# Mutating a helical minibinder against Neisseria ZapA

The target was ZapA, a cell division protein from Neisseria. Its site combined largely hydrophobic helical surfaces with neighbouring strands and several polar side chains.

Target sequence: MNQIVQVDVDIMSRQFKIGAPAEEKETLIQAIDLLNQKIKTVKESGKIVESDKILIMAALNVVHDLLKMSMQNGLAIGEFERKINDMLQVSERALAKLPNTQE

Starting binder, 75 residues in three helices: SLLEVLRLALELLEELLEEVEEEGEIDEDIIEKVAIITIGAVYTALLFAPGKKSDEEVEESFERMLEYYEEEKNQ

Co-folded model of the target and the binder:
């Protein structure tokens, strides 16, 4: 296998490193960019102001979008949709319990 | 398969959100894990899309990325 490289990740104001084979580095960068694009979309909606909450909602939206794009089987689609709805419900309860400054 | 990777990503995100609900606050570790799980899911989908990786290879790539992150965090 090729050499493992560390890729710098900058998501909102958080910085960390992710390791991947060198041959997959560009694909990893594309994934980081896609998450950053979703974060921008959630931020521009104006519904959520705190960065941590924006990241969580962006993450759930990304996984939901991937499931919709990837599912080719009706049973698989139904199962994942129920799971996504459960996770969105759990996330809304968890975020509602956290301190909000105004909304 | 890609569906299995996405199922695992959802389960991991659900476990992290339950931890947030239980603790009543968002830990910095949880936020980073949410980010890495999500990036891993997208990365896996992108590896699968060209048709050059088998279902097993994309699952291994996702799991390896999570393992690298956990190892880096624990040093």
């Amino acid at each position: 296998m090729n050499q493992i490289v560390q890729v710098d990740v900058d998501i909102m104001s958080r910085q960390f490193k992710i390791g991947a084979p060198a041959e997959e580095k560009e694909t990893l960068i594309q994934a980081i960019d896609l998450l950053n694009q979703k974060i921008k979309t959630v931020k521009e909606s104006g519904k959520i102001v705190e960065s941590d909450k924006i990241l969580i909602m962006a993450a759930l939206n990304v996984v939901h979008d991937l499931l919709k794009m990837s599912m080719q089987n009706g049973l698989a689609i139904g199962e994942f949709e129920r799971k996504i709805n459960d996770m969105l419900q759990v996330s809304e309860r968890a975020l509602a319990k956290l301190p909000n400054t105004q909304e | 398969s890609l569906l299995e990777v996405l199922r695992l990503a959802l389960e991991l995100l659900e476990e992290l959100l339950e931890e947030v609900e239980e603790e009543g606050e968002i830990d910095e570790d949880i936020i980073e894990k949410v980010a890495i799980i999500t990036i891993g899911a997208v990365y896996t989908a992108l590896l699968f899309a060209p048709g050059k990786k088998s279902d097993e290879e994309v699952e291994e790539s996702f799991e390896r990325m999570l393992e690298y992150y956990e190892e880096e965090k624990n040093q």

All structures and effects reported here came from computational prediction, not measurement. Each round mutated the parent, the best binder so far.

## Round 1

L3F, L47F, R64A and Y69F gave a complex predicted to be far less tight than the parent's. Binder Leu3 had contacted target Phe80, and binder Leu47 target Glu24 and Thr27; the other two positions only grazed ZapA. No reliable pose emerged to reveal the cause.

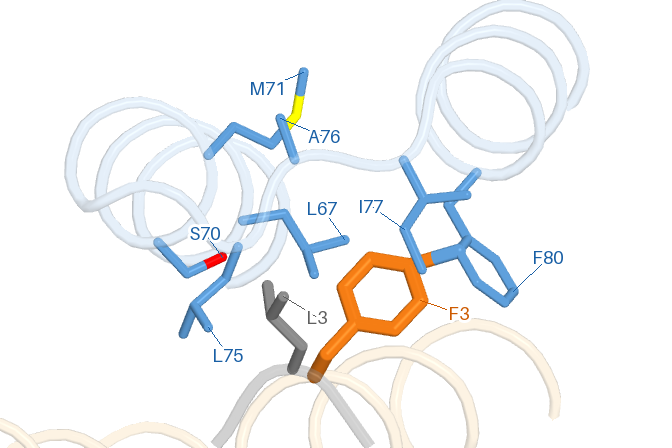
L3F near target Leu67, Met71 and Phe80, with the old side chain gray, the new orange and target residues blue. Here and below, any dashes link polar atoms that lie close in one sampled model; a bond that most other predictions lack is treated as absent in the text.

## Round 2

Swapped into the parent, E14W and I39W impaired predicted binding. Binder Trp14 exchanged a salt bridge to target Lys83 for packing against Val90 and Ser91. Binder Trp39 left isoleucine's hydrophobic patch (target Ile11, Ile18, Ile32 and Leu35) for Ala20, Thr27, Leu28 and Ala31. The pose shifted, perhaps to accommodate the bulk.

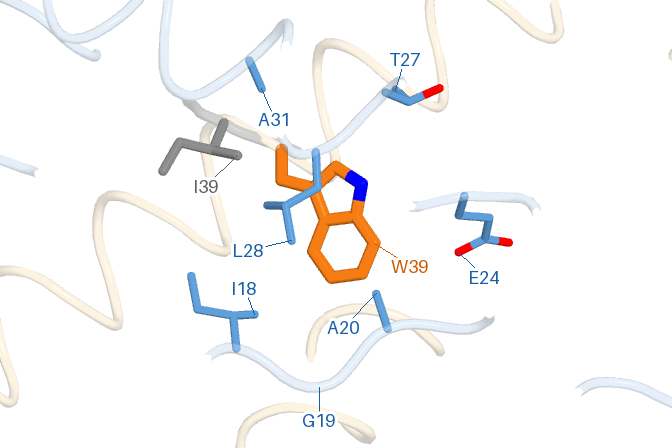
I39W near target Ala20, Thr27, Leu28 and Ala31.

## Round 3

With L13W and Y43I, computed affinity was far lower. Binder Tyr43 had hydrogen-bonded to target Glu24, which an isoleucine side chain cannot do, while binder Leu13 had only brushed the target. Either mutation could explain why no dependable pose formed.

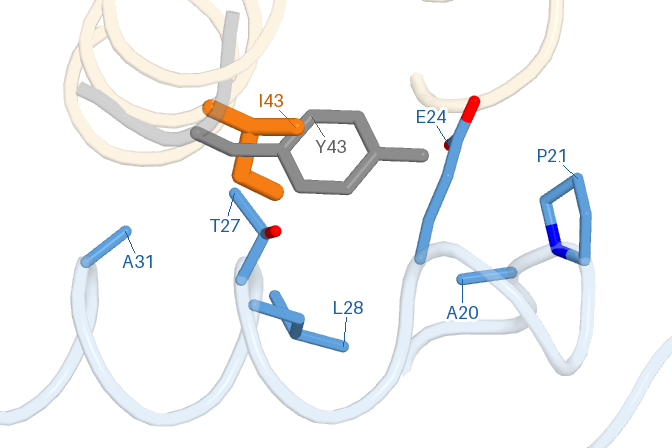
Y43I near target Glu24, Thr27 and Leu28.

## Round 4

When the binder carried L10F, E21H, I36W and I39K, predicted affinity fell sharply, and placement became uncertain. Binder Leu10, Ile36 and Ile39 had all met hydrophobic target residues, and binder Glu21 had paired with target Arg93. Burying lysine's charge at position 39 was one plausible cost.

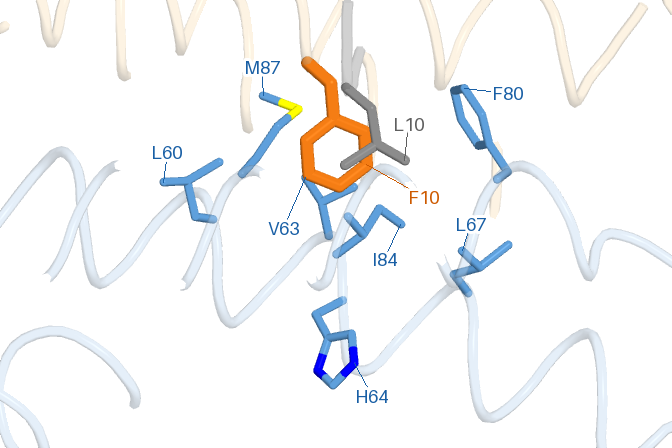
L10F near target Val63, Leu67, Ile84 and Met87.

## Round 5

The predicted effect of E21W and K53L was neither stronger nor weaker binding. Salt bridges to target Arg93 and Glu24 disappeared. Binder Leu53 found no steady partner, but Trp21 lay against target Ser91 and Ala94, possibly compensating.

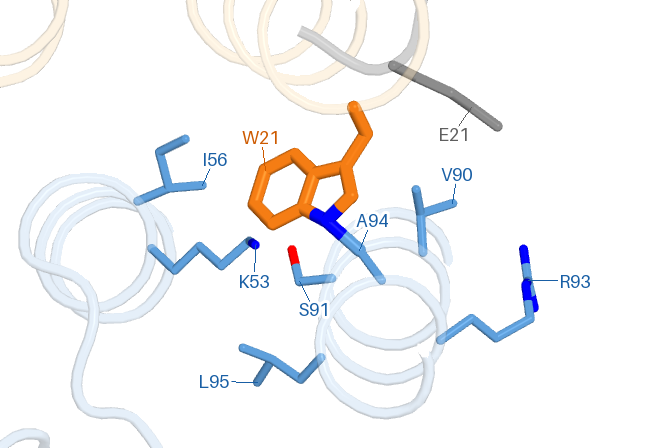
E21W near target Ser91, Arg93 and Ala94.

## Round 6

The R7E and I31A complex was modelled as about as tight as the parent's. Binder position 7 kept touching target Phe80 despite the charge reversal. Binder Ala31 retained target Arg14 but lost Asp52 and Leu55, suggesting those contacts were dispensable.

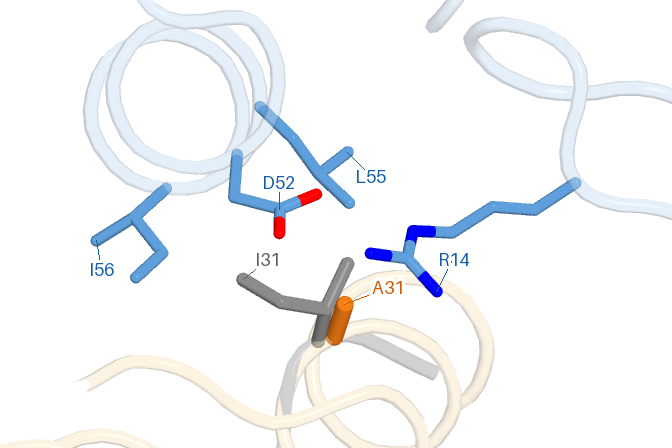
I31A near target Arg14, Asp52 and Leu55.

## Round 7

Introducing L3P, I36A, T38F and Y68M severely impaired predicted binding, leaving no trustworthy pose. Binder Thr38 had sat among target Leu35, Ala59 and Val62, where phenylalanine might not fit; proline might also have disturbed the first helix. The starting design remained the parent.

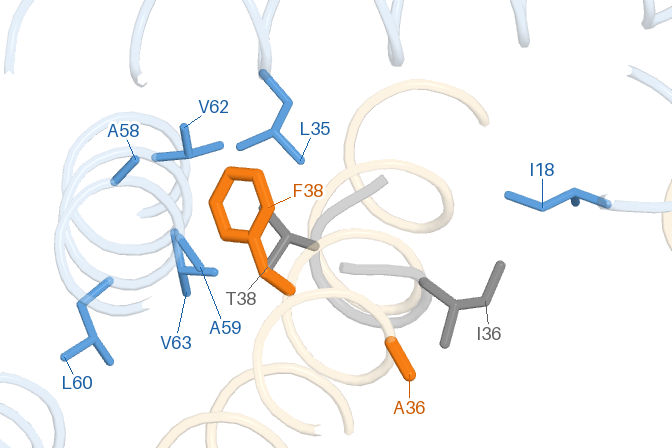
T38F and I36A, overlaid on the earlier pose, near target Ile18, Leu35, Ala59 and Val62.

## Round 8

For P50K with S61T, computed affinity was far higher, and this variant became the parent. Binder Pro50 had lacked a steady partner, whereas Lys50 hydrogen-bonded to target Thr27 and Gln30. Binder Thr61 made no lasting contact, so lysine's long polar reach seemed the likelier cause, though it was not tested alone.

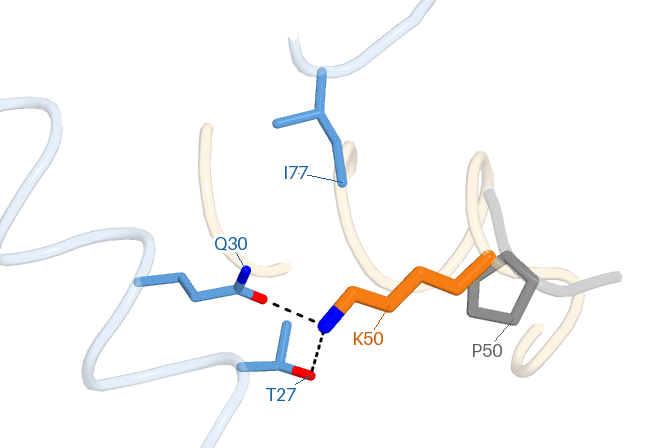
P50K near target Thr27 and Gln30.

## Round 9

With L3K, L6I, I26F and E28K, predicted affinity held steady. Binder Ile6 and Phe26, both still hydrophobic, kept their predecessors' partners. Binder Lys3 lost target Met71, and binder Lys28 gave up the salt bridge to target Arg14, without evident net cost.

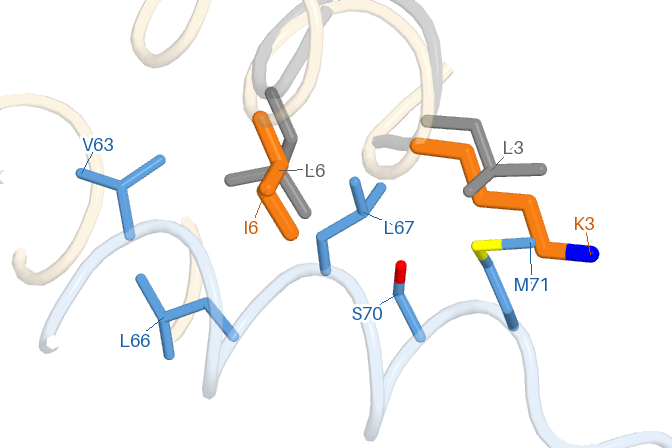
L6I and L3K near target Leu66, Leu67 and Ser70.

## Round 10

The expected effect of I26M and K50P was weaker binding. Binder Met26 added a contact with target Leu95, but restoring proline removed the hydrogen bonds to target Thr27 and Gln30, and the pose moved. This supported a role for binder Lys50.

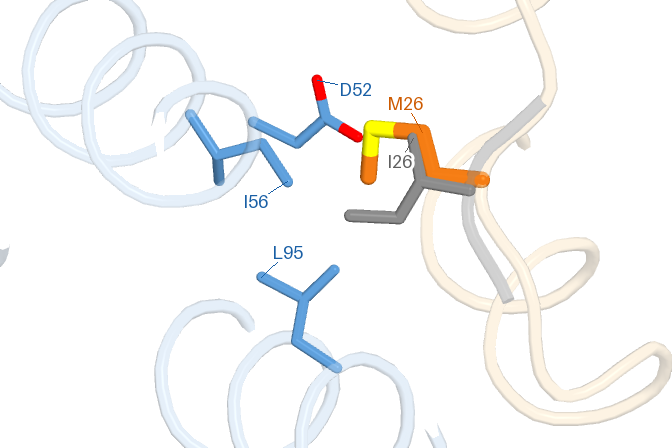
I26M near target Asp52, Ile56 and Leu95, with the old binder overlaid on the new pose.

## Round 11

The L3R and I26L variant was predicted to bind about as tightly as the parent. Binder Arg3 added a hydrogen bond to the backbone of target Ser70, while binder Leu26 lost target Ile56. These changes were perhaps minor or offsetting.

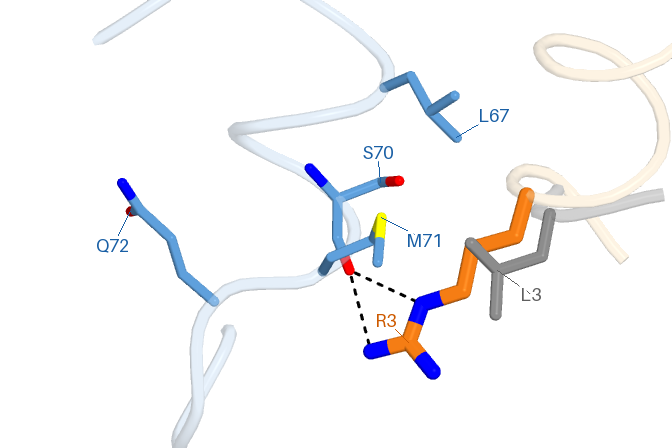
L3R near target Ser70 and Met71.

## Round 12

Swapping in L17M and Y43P greatly impaired modelled binding, and no credible pose remained. Binder Leu17 had touched target Ile56, and binder Tyr43 target Glu24, Thr27 and Leu28. Proline removed the ring and, lacking a backbone amide hydrogen, probably disrupted the second helix.

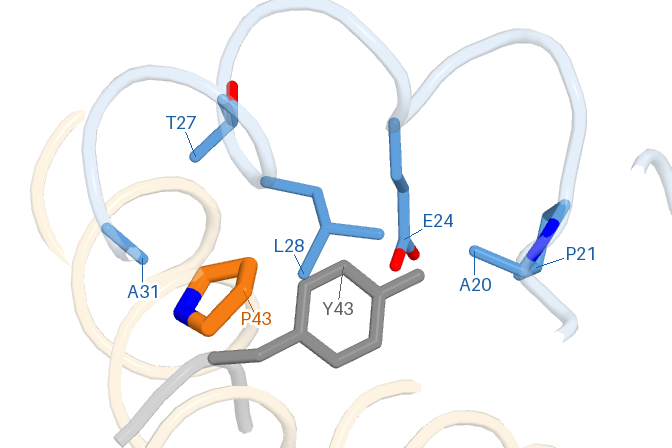
Y43P near target Glu24, Thr27 and Leu28.

## Round 13

For L6Y, I31Q, I39Y and K50N, computed affinity was far lower. Three aliphatic side chains at the interface became more polar, and asparagine may have been too short to reach target Thr27 and Gln30. Without a reliable pose, these explanations stayed tentative.

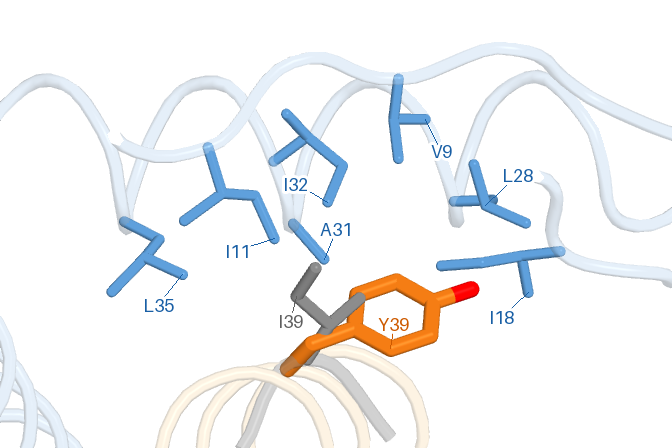
I39Y near target Ile11, Ile18, Ile32 and Leu35.

## Round 14

When the binder carried L10V and Y68M, predicted affinity barely moved. The smaller binder Val10 kept target Val63 and traded Leu67 for His64, while binder Met68 still met target Ile4. Other hydrophobic side chains apparently sufficed here.

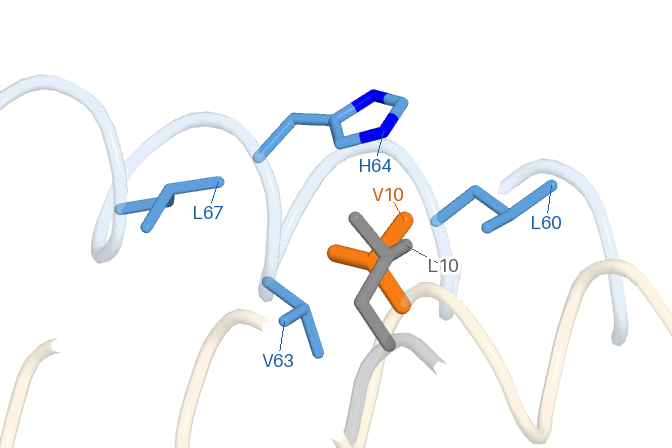
L10V near target Val63, His64 and Leu67.

## Round 15

I37T, I39L, Y43F and K52D were predicted to weaken binding. Binder Leu39 kept target Ile32 but exchanged Ile11, Ile18 and Leu35 for Val9, Leu28 and Ala31, hinting that branching mattered. Binder Phe43 preserved the ring's packing, while Thr37 and Asp52 had no stable contacts. Binder Lys50 also lost its hydrogen bond to target Gln30, another possible cause.

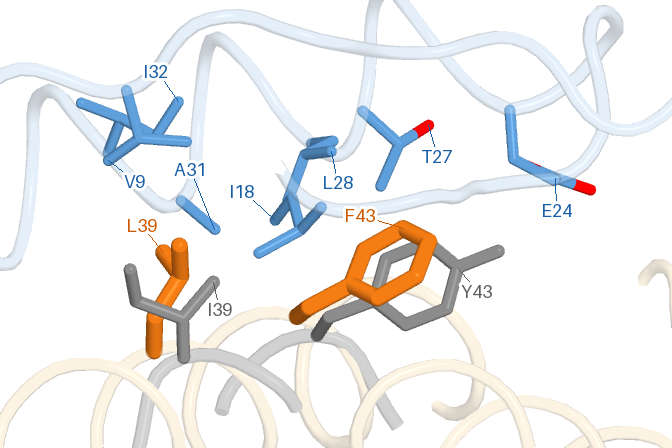
I39L and Y43F near target Val9, Glu24, Leu28 and Ile32.

## Round 16

The complex with I26M, I31A, I36V and A49K was predicted to be tighter, and this variant became the parent. Binder Val36 touched target Phe16 as well as Ile18. Binder Met26 kept isoleucine's partners, binder Ala31 retained only target Arg14, and binder Lys49 grazed target Met69. The binder's first helix also gained contacts with target Phe80 and Ile84. Better hydrophobic packing may have helped, but no single mutation could be credited.

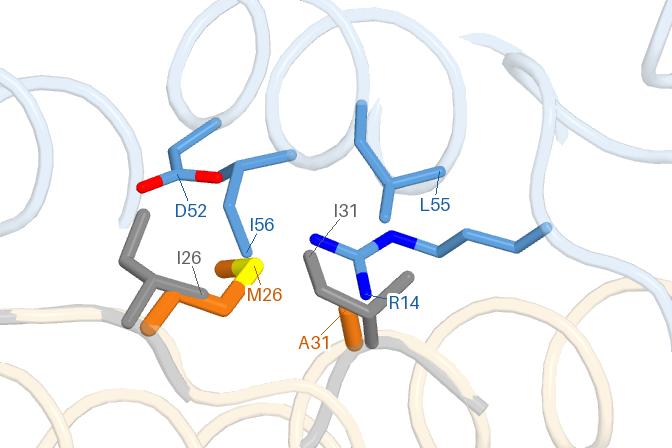
I26M and I31A near target Arg14, Asp52 and Ile56, with the old binder overlaid on the new pose.

## Round 17

Introducing K53R and M65F left predicted binding essentially unaltered. Binder Arg53, still positive, preserved the salt bridge to target Glu24. Binder Phe65 kept target Ile18 and added Leu28, without apparent benefit.

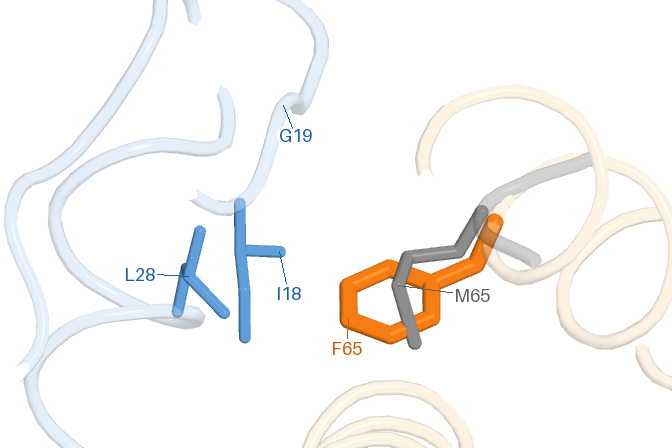
M65F near target Ile18, Gly19 and Leu28.

## Round 18

For V42A with M65F, computed affinity was similar to the parent's. Binder Ala42 kept target Ala31 and exchanged Leu34 for Leu66, while binder Phe65 again reached target Leu28. A smaller nonpolar residue at position 42 seemed tolerable in this pairing.

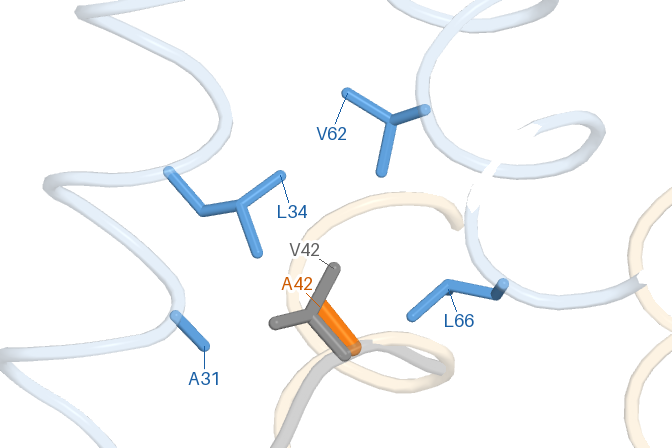
V42A near target Ala31, Leu34 and Leu66.

## The resulting design

The best design came from round 16, with predicted binding far stronger than at the start. It carried I26M, I31A, I36V, A49K, P50K and S61T.

Final sequence: SLLEVLRLALELLEELLEEVEEEGEMDEDIAEKVAVITIGAVYTALLFKKGKKSDEEVEETFERMLEYYEEEKNQ

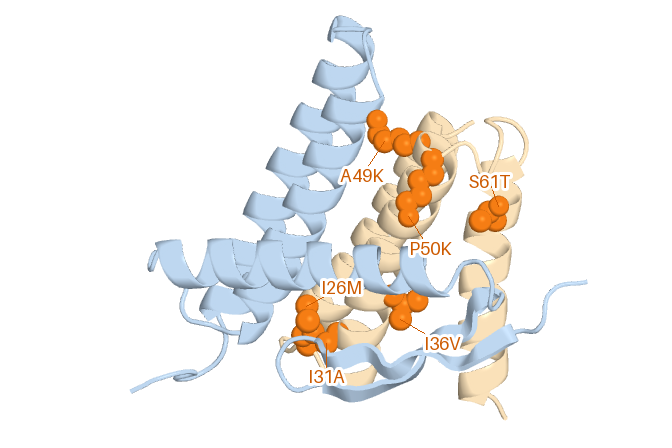
The final complex, with the target pale blue, the binder pale orange and side chains differing from the start as orange spheres.

## What ZapA wants from a binder

The predictions favored a closely fitting second helix: compact Thr38 against target Leu35, Ala59 and Val62; binder Ile39 in the patch around target Ile11 and Ile32; and binder Tyr43 over target Glu24, Thr27 and Leu28. They also favored binder Lys50, long enough to hydrogen-bond to target Thr27 and Gln30. Hydrophobic residues at binder positions 6, 10, 26, 42, 65 and 68 supplied surrounding contacts with more freedom of shape, and individual peripheral salt bridges appeared negotiable.

The predictions disfavored variants that replaced binder Ile39, Tyr43 or Lys50, put a bulky ring at position 38, or introduced proline into an interface helix. Because mutations always came in groups, these preferences remain inferences.